Student: The target is the general stress protein from Thermoactinomyces, or possibly one domain of it: MIENRGQLEEVLAGYDRLLLFKHSTRCPVSAQAFDEFQRFLKNTDADRRVPAAVVHVIEQREVSDAVSERFGIRHESPQVMWIKDGKVCWHTSHSNITAEKIGQAVSEPR

The starting design is an 80-residue minibinder: SVIVKLIRKEKRKDETLLYFKLKDGGEAILEITKNVIFAKYKKDGKERLIFALPLPEKGLSDEEIAKEFDRLIRLFVRNQ

Predicted starting complex, target first:
């Protein structure tokens, strides 16, 4: 798991494209969204396959707060972010997280 | 390197699981599917997905997978 802010920065620097998911094991909405996120990852065509990281918001609270501060995006759980070159190009939360919407976001040229 | 050793390999119908012992006493579990490798971290009876990497169309050998993921697992386990 990403354990602190320094490791968060290493992950962001290591991937020019990254899908980042904030997950809570204590939230049924997060469980449904997490299933959608995994469905996208398992079933994506080769040209839409991207690396992904998970922030467990209860266990990794410092990292979760650092993500919100780093990008200036209000914390939500569940929440998914599409990050290119250290910038969030798209994000959504709660029941809006579907495999289809993630696929649309990662397929955008910019 | 945070991986101590491969402790178990399980082949299933649609996936292969690799279990690694880590220096912190936990385990890394790599679920290798057709399109993606899921890396899970297990410690104190709790198992959590931490990251996922796409597989190239050619696939990777077990050795190539271990090398790739030793680098990546280090990013979430503190290097001493």
């Amino acid at each position: 798991m990403i354990e602190n802010r320094g490791q968060l920065e290493e992950v962001l620097a290591g991937y020019d494209r990254l899908l980042l998911f904030k997950h809570s094991t204590r939230c049924p909405v997060s469980a449904q969204a997490f299933d959608e996120f995994q469905r996208f990852l398992k079933n994506t065509d080769a040209d839409r396959r991207v690396p992904a990281a998970v922030v467990h918001v209860i266990e990794q609270r410092e990292v979760s707060d650092a993500v919100s501060e780093r990008f200036g995006i209000r914390h939500e759980s569940p929440q998914v972010m599409w990050i290119k070159d250290g910038k969030v190009c798209w994000h959504t939360s709660h029941s809006n997280i579907t495999a289809e919407k993630i696929g649309q976001a990662v397929s955008e040229p910019r | 390197s945070v991986i101590v050793k491969l402790i178990r390999k399980e082949k299933r119908k649609d996936e292969t699981l690799l279990y690694f012992k880590l220096k912190d006493g936990g385990e890394a579990i790599l679920e290798i599917t057709k399109n993606v490798i899921f890396a899970k971290y297990k410690k104190d009876g709790k198992e959590r997905l931490i990251f996922a990497l796409p597989l190239p169309e050619k696939g990777l050998s077990d050795e190539e997978i271990a090398k790739e993921f030793d680098r990546l697992i280090r990013l979430f386990v503190r290097n001493q």

Where do they meet?

Tutor: The binder's fifth strand pairs with the target strand running from Ala52 to His56. The binder's helix lies near target Tyr15, and its fourth strand near target Leu41 and Lys42. Every structure here, and every gain, loss or tie, is a computational estimate rather than a measurement. Each variant is compared with its parent, the best design so far, and replaces it only if predicted to be better.

Student: Is Leu49 to Ala, on the binder's fifth strand, likely to strengthen binding?

Tutor: No, it is predicted to weaken it greatly. Leucine packs against target Phe34 and Val54, and its backbone hydrogen-bonds to target His56. Alanine holds no steady contact, and neighbouring binder Arg48 loses its salt bridge to target Glu59. A methyl group is probably too short to anchor this end of the strand.

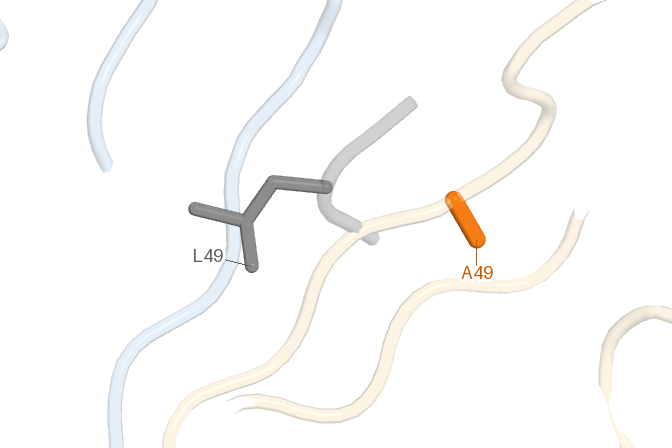
Leu49 to Ala, with the parent overlaid on the variant's pose, the old side chain gray and the new orange; target residues, blue in these close-ups, are too distant to draw here. Dashes in these pictures mark polar contacts in a single prediction; the text follows the consensus of the predictions, so the two can differ.

Student: Is Leu53 to Ala, further along that strand, tolerated without loss of affinity?

Tutor: Yes, predicted affinity is about unchanged. Leucine rests on target Tyr15 and Pro51, while alanine only grazes Pro51, so that packing seems to contribute little.

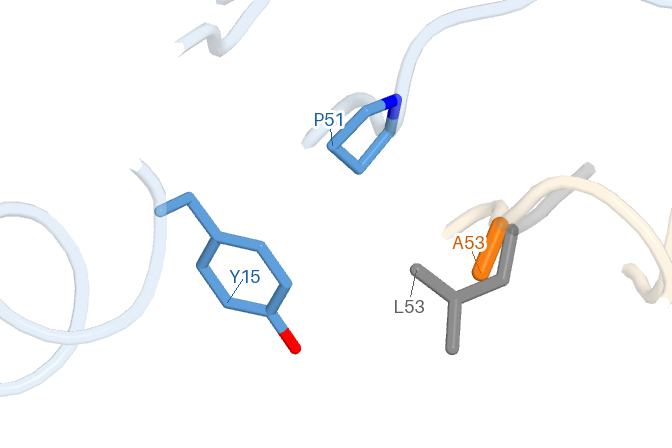
Leu53 to Ala beside target Tyr15 and Pro51.

Student: Would Leu49 to Ile, with Leu75 to Ala in the helix, count as affinity maturation?

Tutor: No, the pair erodes predicted affinity. Isoleucine keeps target Phe34 and the His56 backbone bond but misses Val54, perhaps because it branches closer to the backbone. Binder position 75 only brushes target Gln7, Glu10 and Val11 with either residue. The two effects cannot be separated.

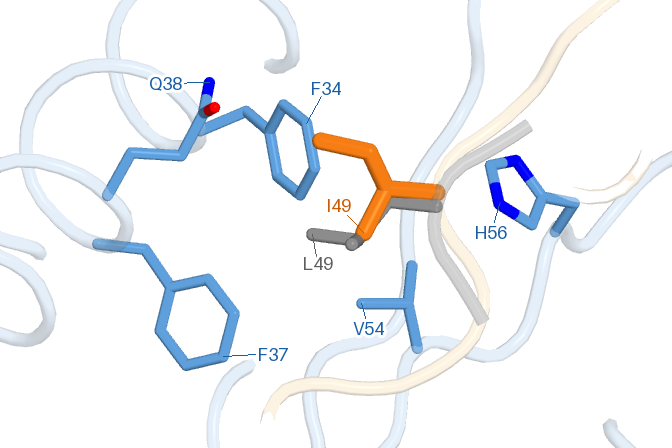
Leu49 to Ile among target Phe34, Gln38, Val54 and His56.

Student: Should I expect Asn35 to His, in a loop, with Leu72 to Ile, in the helix, to boost binding?

Tutor: Yes, a boost is predicted, and this becomes the parent. Histidine keeps asparagine's hydrogen bond and packing with target Arg49, gives up a bond to the target's Lys42 backbone, and adds packing on target Thr44. Isoleucine sits on target Tyr15 as leucine does, and binder Ala52 now meets target Leu41. The fit may be snugger, but neither substitution can claim the credit alone.

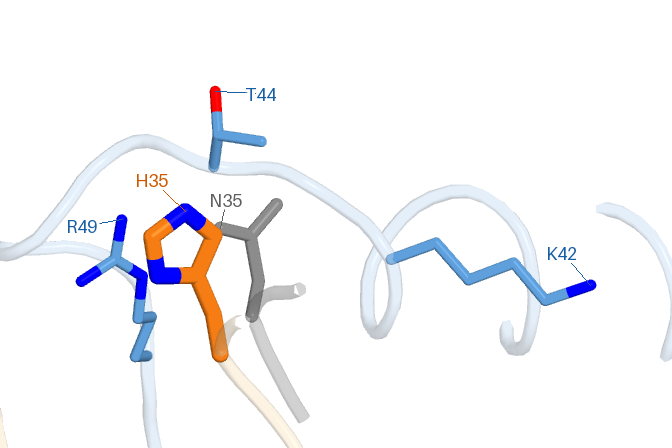
Asn35 to His near target Lys42, Thr44 and Arg49.

Student: Does Phe51 to Leu, mid-strand, with Asn79 to Gln, near the C-terminus, make a better binder than the parent?

Tutor: No, a poorer one, by prediction. In this parent, phenylalanine spans target Tyr15, Leu18, Pro51, Ala52 and Ala53, whereas leucine reaches only Ala53. Glutamine also drops asparagine's hydrogen bond to target Glu3. Either loss could matter.

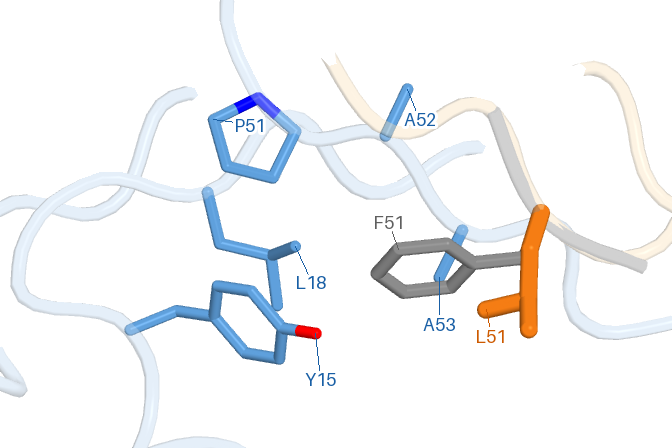
Phe51 to Leu among target Tyr15, Leu18, Pro51, Ala52 and Ala53.

Student: Is Val36 to Phe, on the fourth strand, with Leu49 to Gly likely to strengthen binding?

Tutor: No, a large drop is predicted. Valine just skims target Leu41, and phenylalanine finds packing on target Arg49. But glycine loses target Phe34 and Val54 and scarcely meets His56. That echoes the alanine variant, though the new ring may share the blame.

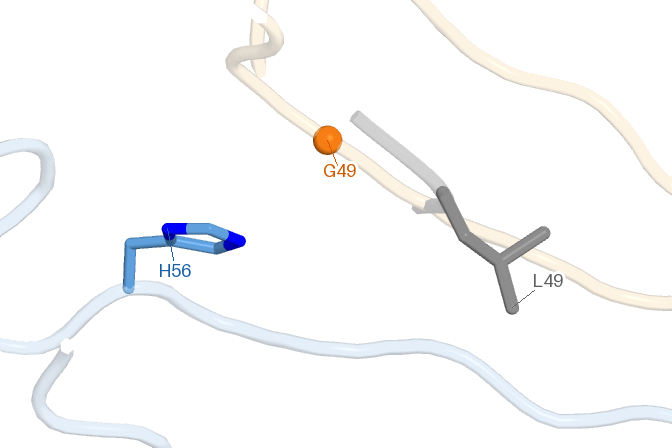
Leu49 to Gly near target His56, with the parent overlaid on the variant's pose.

Student: Is Leu75 to Glu, in the helix, tolerated without loss of affinity?

Tutor: No, predicted affinity falls sharply. Leucine packs on target Val11 in this parent, and the variant cannot be placed reliably on the target. A carboxylate is plausibly unwelcome against that nonpolar side chain, with the target's acidic Glu10 close by.

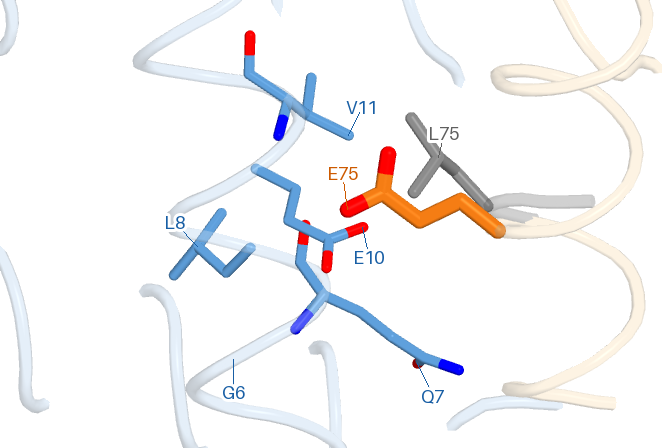
Leu75 to Glu, overlaid on the parent's pose near target Gln7, Leu8, Glu10 and Val11.

Student: Would Ala52 to Val, on the pairing strand, with Arg78 to Thr, near the C-terminus, mature affinity?

Tutor: No, predicted affinity stays about flat. Valine keeps alanine's packing on target Leu41 and its backbone bond to target Ala52. Threonine hydrogen-bonds to target Gln7, where arginine has no steady partner, yet the pair brings no clear benefit and is not kept.

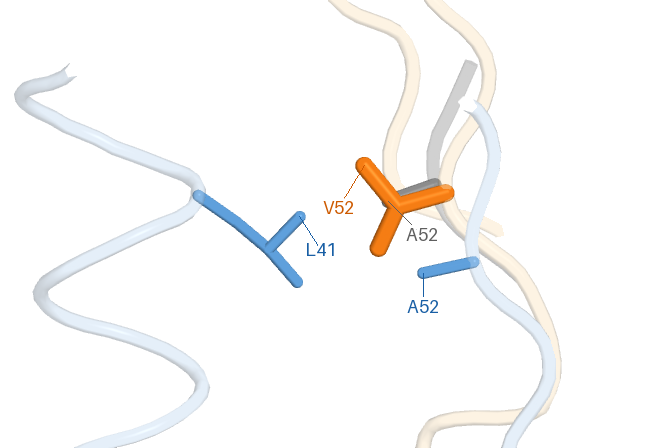
Binder Ala52 to Val beside target Leu41 and Ala52.

Student: Should I expect a boost from Ile50 to Arg, on that strand, with Ile72 to Val, in the helix?

Tutor: No, expect a steep decline, with no dependable modelled pose. In the parent, Ile50 pairs backbone to backbone with target Val54, and Ile72 packs on target Tyr15. A long charged residue might unsettle the strand, and valine might thin the packing, but the cause is unresolved.

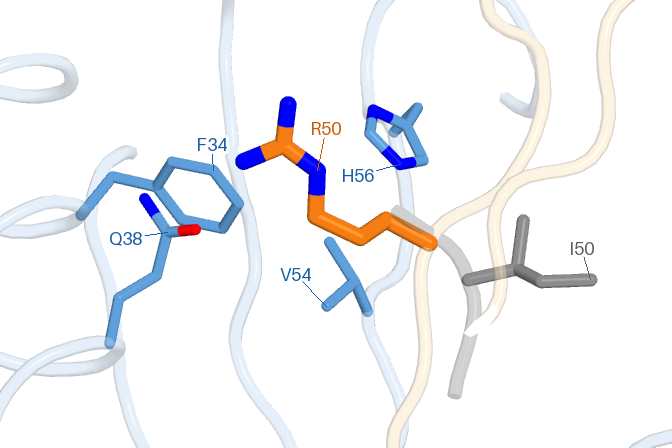
Ile50 to Arg, overlaid on the parent's pose near target Phe34, Gln38, Val54 and His56.

Student: Does Phe51 to Leu on its own make a better binder?

Tutor: No, it is predicted to be poorer. Again the broad contact across target Tyr15, Leu18, Pro51 and Ala52 disappears, leaving Ala53. With binder Asn79 retained, this substitution alone is enough for a loss, probably because leucine cannot cover the nonpolar patch as a flat ring does.

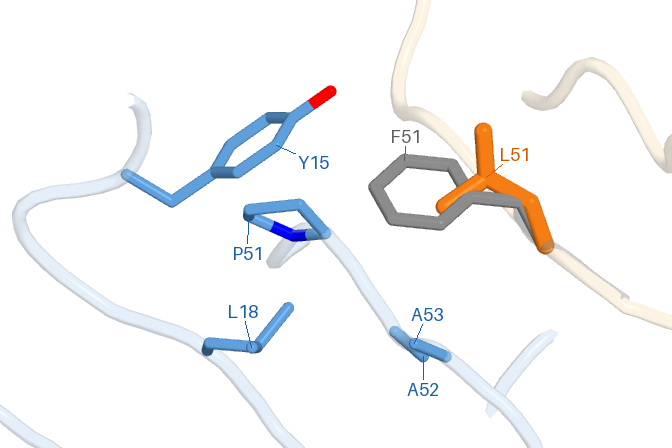
Phe51 to Leu as a single substitution, with target Tyr15, Leu18, Pro51, Ala52 and Ala53.

Student: Is Leu49 to Phe with Leu75 to Gln likely to strengthen binding?

Tutor: No, it probably weakens it severely, and no convincing pose emerges. The ring may crowd the space leucine fills between target Phe34 and Val54, while glutamine puts a polar group where leucine meets target Val11. Either could be responsible.

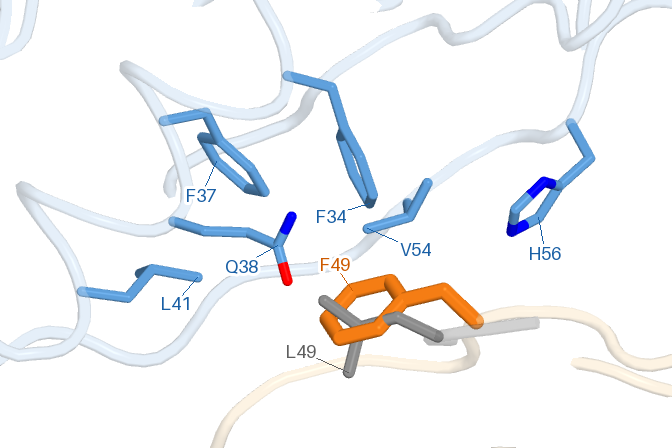
Leu49 to Phe, overlaid on the parent's pose among target Phe34, Phe37, Gln38, Leu41 and Val54.

Student: Are Ile50 to Leu and Pro54 to Leu, both on the pairing strand, tolerated together?

Tutor: No, the predicted loss is large and the pose uncertain. Binder Pro54 nestles against target Arg49, Val50 and Pro51, and leucine lacks its compact, rigid ring. Leucine also favors strands less than isoleucine, which could loosen the pairing with target Val54. Neither explanation is isolated.

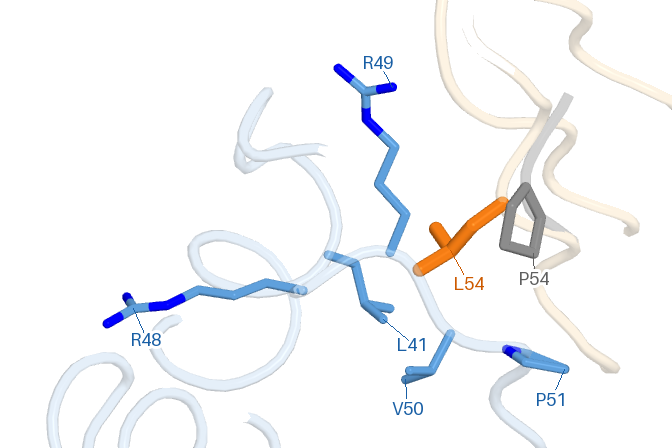
Pro54 to Leu, overlaid on the parent's pose near target Leu41, Arg49, Val50 and Pro51.

Student: Would Phe76 to Tyr, in the helix, be an affinity-maturing change?

Tutor: Yes, predicted affinity improves, and this becomes the parent. Phenylalanine only brushes target Ala53 and Gln60. Tyrosine hydrogen-bonds to the target's Val54 backbone and packs on Val54 and Gln60, so the added hydroxyl probably secures a loosely placed ring. Binder Leu49 also gains target Gln38, while binder Leu75 leaves target Val11.

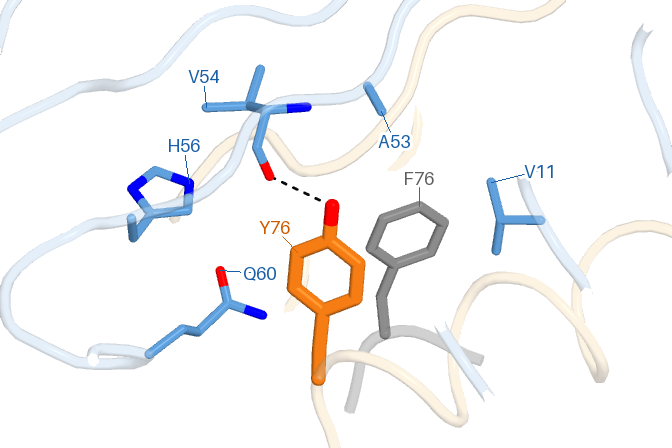
Phe76 to Tyr among target Ala53, Val54, His56 and Gln60.

Student: Should I expect Val4 to Glu, on the binder's first strand, to boost binding?

Tutor: No, a decline is predicted. Neither residue steadily touches the target, so direct contacts do not explain it. Binder Tyr76 loses its packing on target Val54, which may reflect an indirect disturbance of the binder's fold.

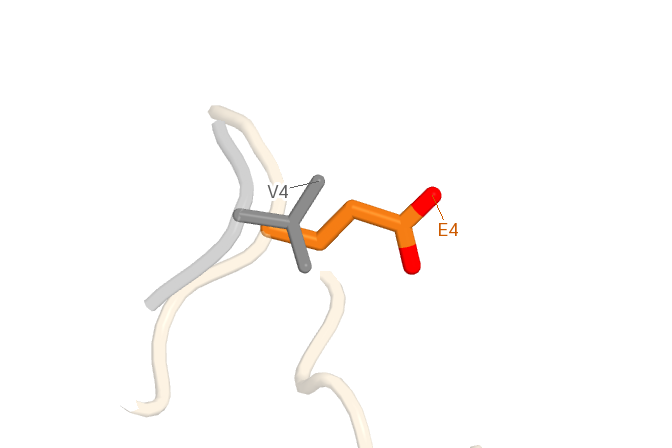
Val4 to Glu, with no target residue near enough to draw.

Student: Does Ile72 to Pro make a better binder than the parent?

Tutor: No, it is modelled as poorer. Isoleucine packs on target Tyr15, which proline hardly reaches. Proline also lacks the backbone hydrogen a helix needs, and a distortion could explain why binder Phe51 slips off target Leu18 and Pro51.

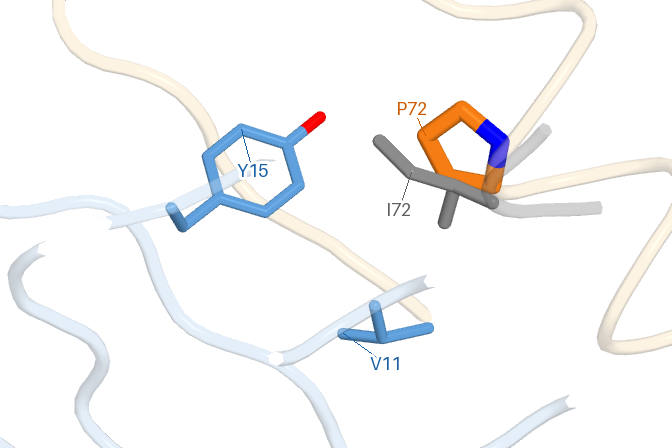
Ile72 to Pro near target Val11 and Tyr15.

Student: Is Leu49 to Val with Phe51 to Tyr likely to strengthen binding?

Tutor: No, it is predicted to be much weaker. Valine keeps target Phe34 and the His56 bond but loses Gln38 and Val54. Tyrosine retains only target Ala53 from phenylalanine's patch, perhaps because its hydroxyl fits poorly there. Both positions lose packing, so the blame cannot be assigned.

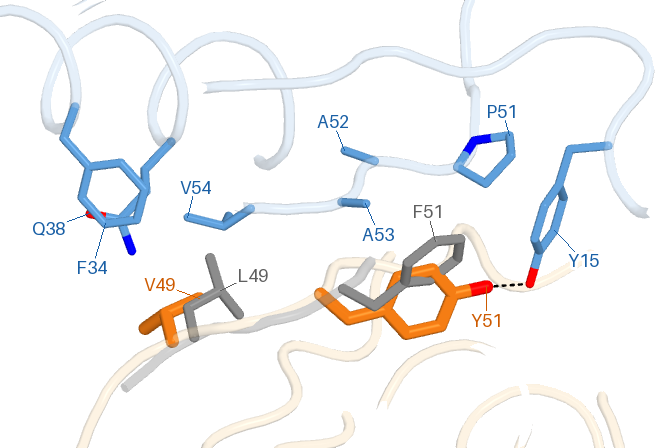
Phe51 to Tyr and Leu49 to Val, with target Tyr15, Phe34, Gln38, Pro51, Ala53 and Val54.

Student: Are Leu53 to Trp and Tyr76 to His tolerated without loss of affinity?

Tutor: No, predicted affinity drops. Despite its bulk, tryptophan only grazes target Tyr15, on which leucine packs. Histidine packs on and hydrogen-bonds to target Gln60 but loses both of tyrosine's contacts with target Val54. It may be too short, though tryptophan could contribute too.

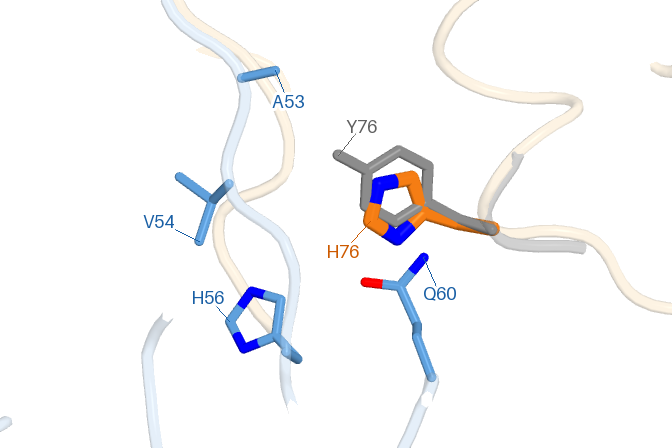
Tyr76 to His near target Ala53, Val54, His56 and Gln60.

Student: Would Phe51 to Asp with Leu75 to Val mature affinity?

Tutor: No, predicted affinity erodes badly, and the variant has no trustworthy pose. Aspartate would bring a charge to the nonpolar patch around target Tyr15 and Leu18. Valine shortens a leucine that, in this parent, packs on target Gln7, Leu8 and Val63. Both could hurt.

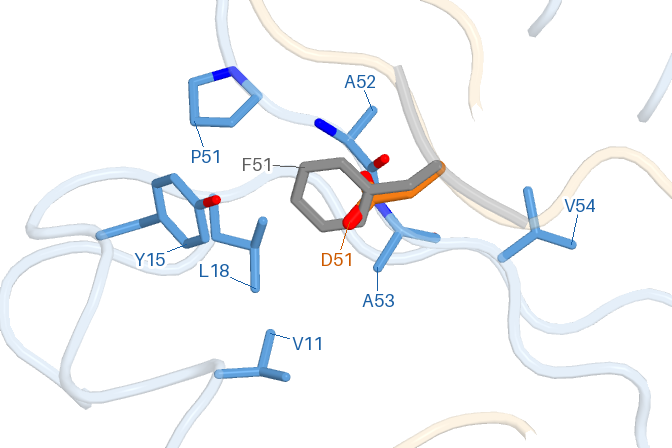
Phe51 to Asp, overlaid on the parent's pose among target Tyr15, Leu18, Pro51 and Ala53.

Student: Which design comes out best overall?

Tutor: The one carrying Asn35 to His, Leu72 to Ile and Phe76 to Tyr. It is predicted to bind far better than the start, with a confidently modelled interface: SVIVKLIRKEKRKDETLLYFKLKDGGEAILEITKHVIFAKYKKDGKERLIFALPLPEKGLSDEEIAKEFDRIIRLYVRNQ

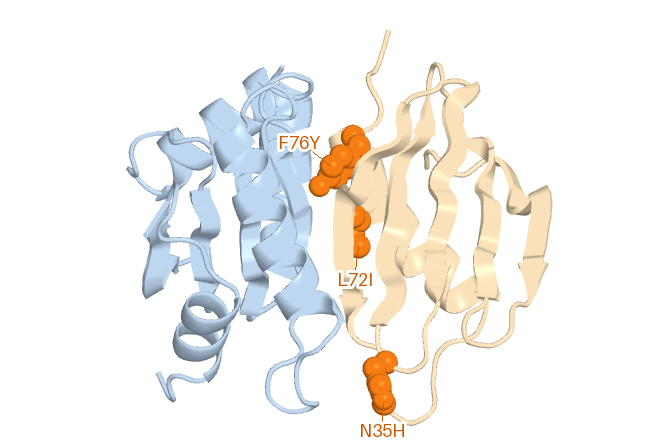
The final complex, with the target pale blue, the binder pale orange and the side chains that differ from the start as orange spheres.

Student: So what does this target want from a binder?

Tutor: The predictions favor a strand whose backbone, at binder positions 49, 50 and 52, bonds to target His56, Val54 and Ala52. On that strand they favor Leu49 against target Phe34 and Val54, and Phe51 across the patch by target Tyr15 and Leu18. Every variant replacing either fares worse, although some carry a second substitution. Binder Ile50 and Pro54 are safest kept, on evidence from double substitutions only, while position 53 tolerates alanine.

In the helix, they favor nonpolar Leu75, and Tyr76 reaching the target's Val54 backbone. Binder Ile72 on target Tyr15 and binder His35 on target Arg49 are favored as a pair. The predictions argue against a tiny side chain at 49, a smaller or more polar one at 51, an acid at 75, proline at 72, and glutamate at 4, even though that position lies off the interface.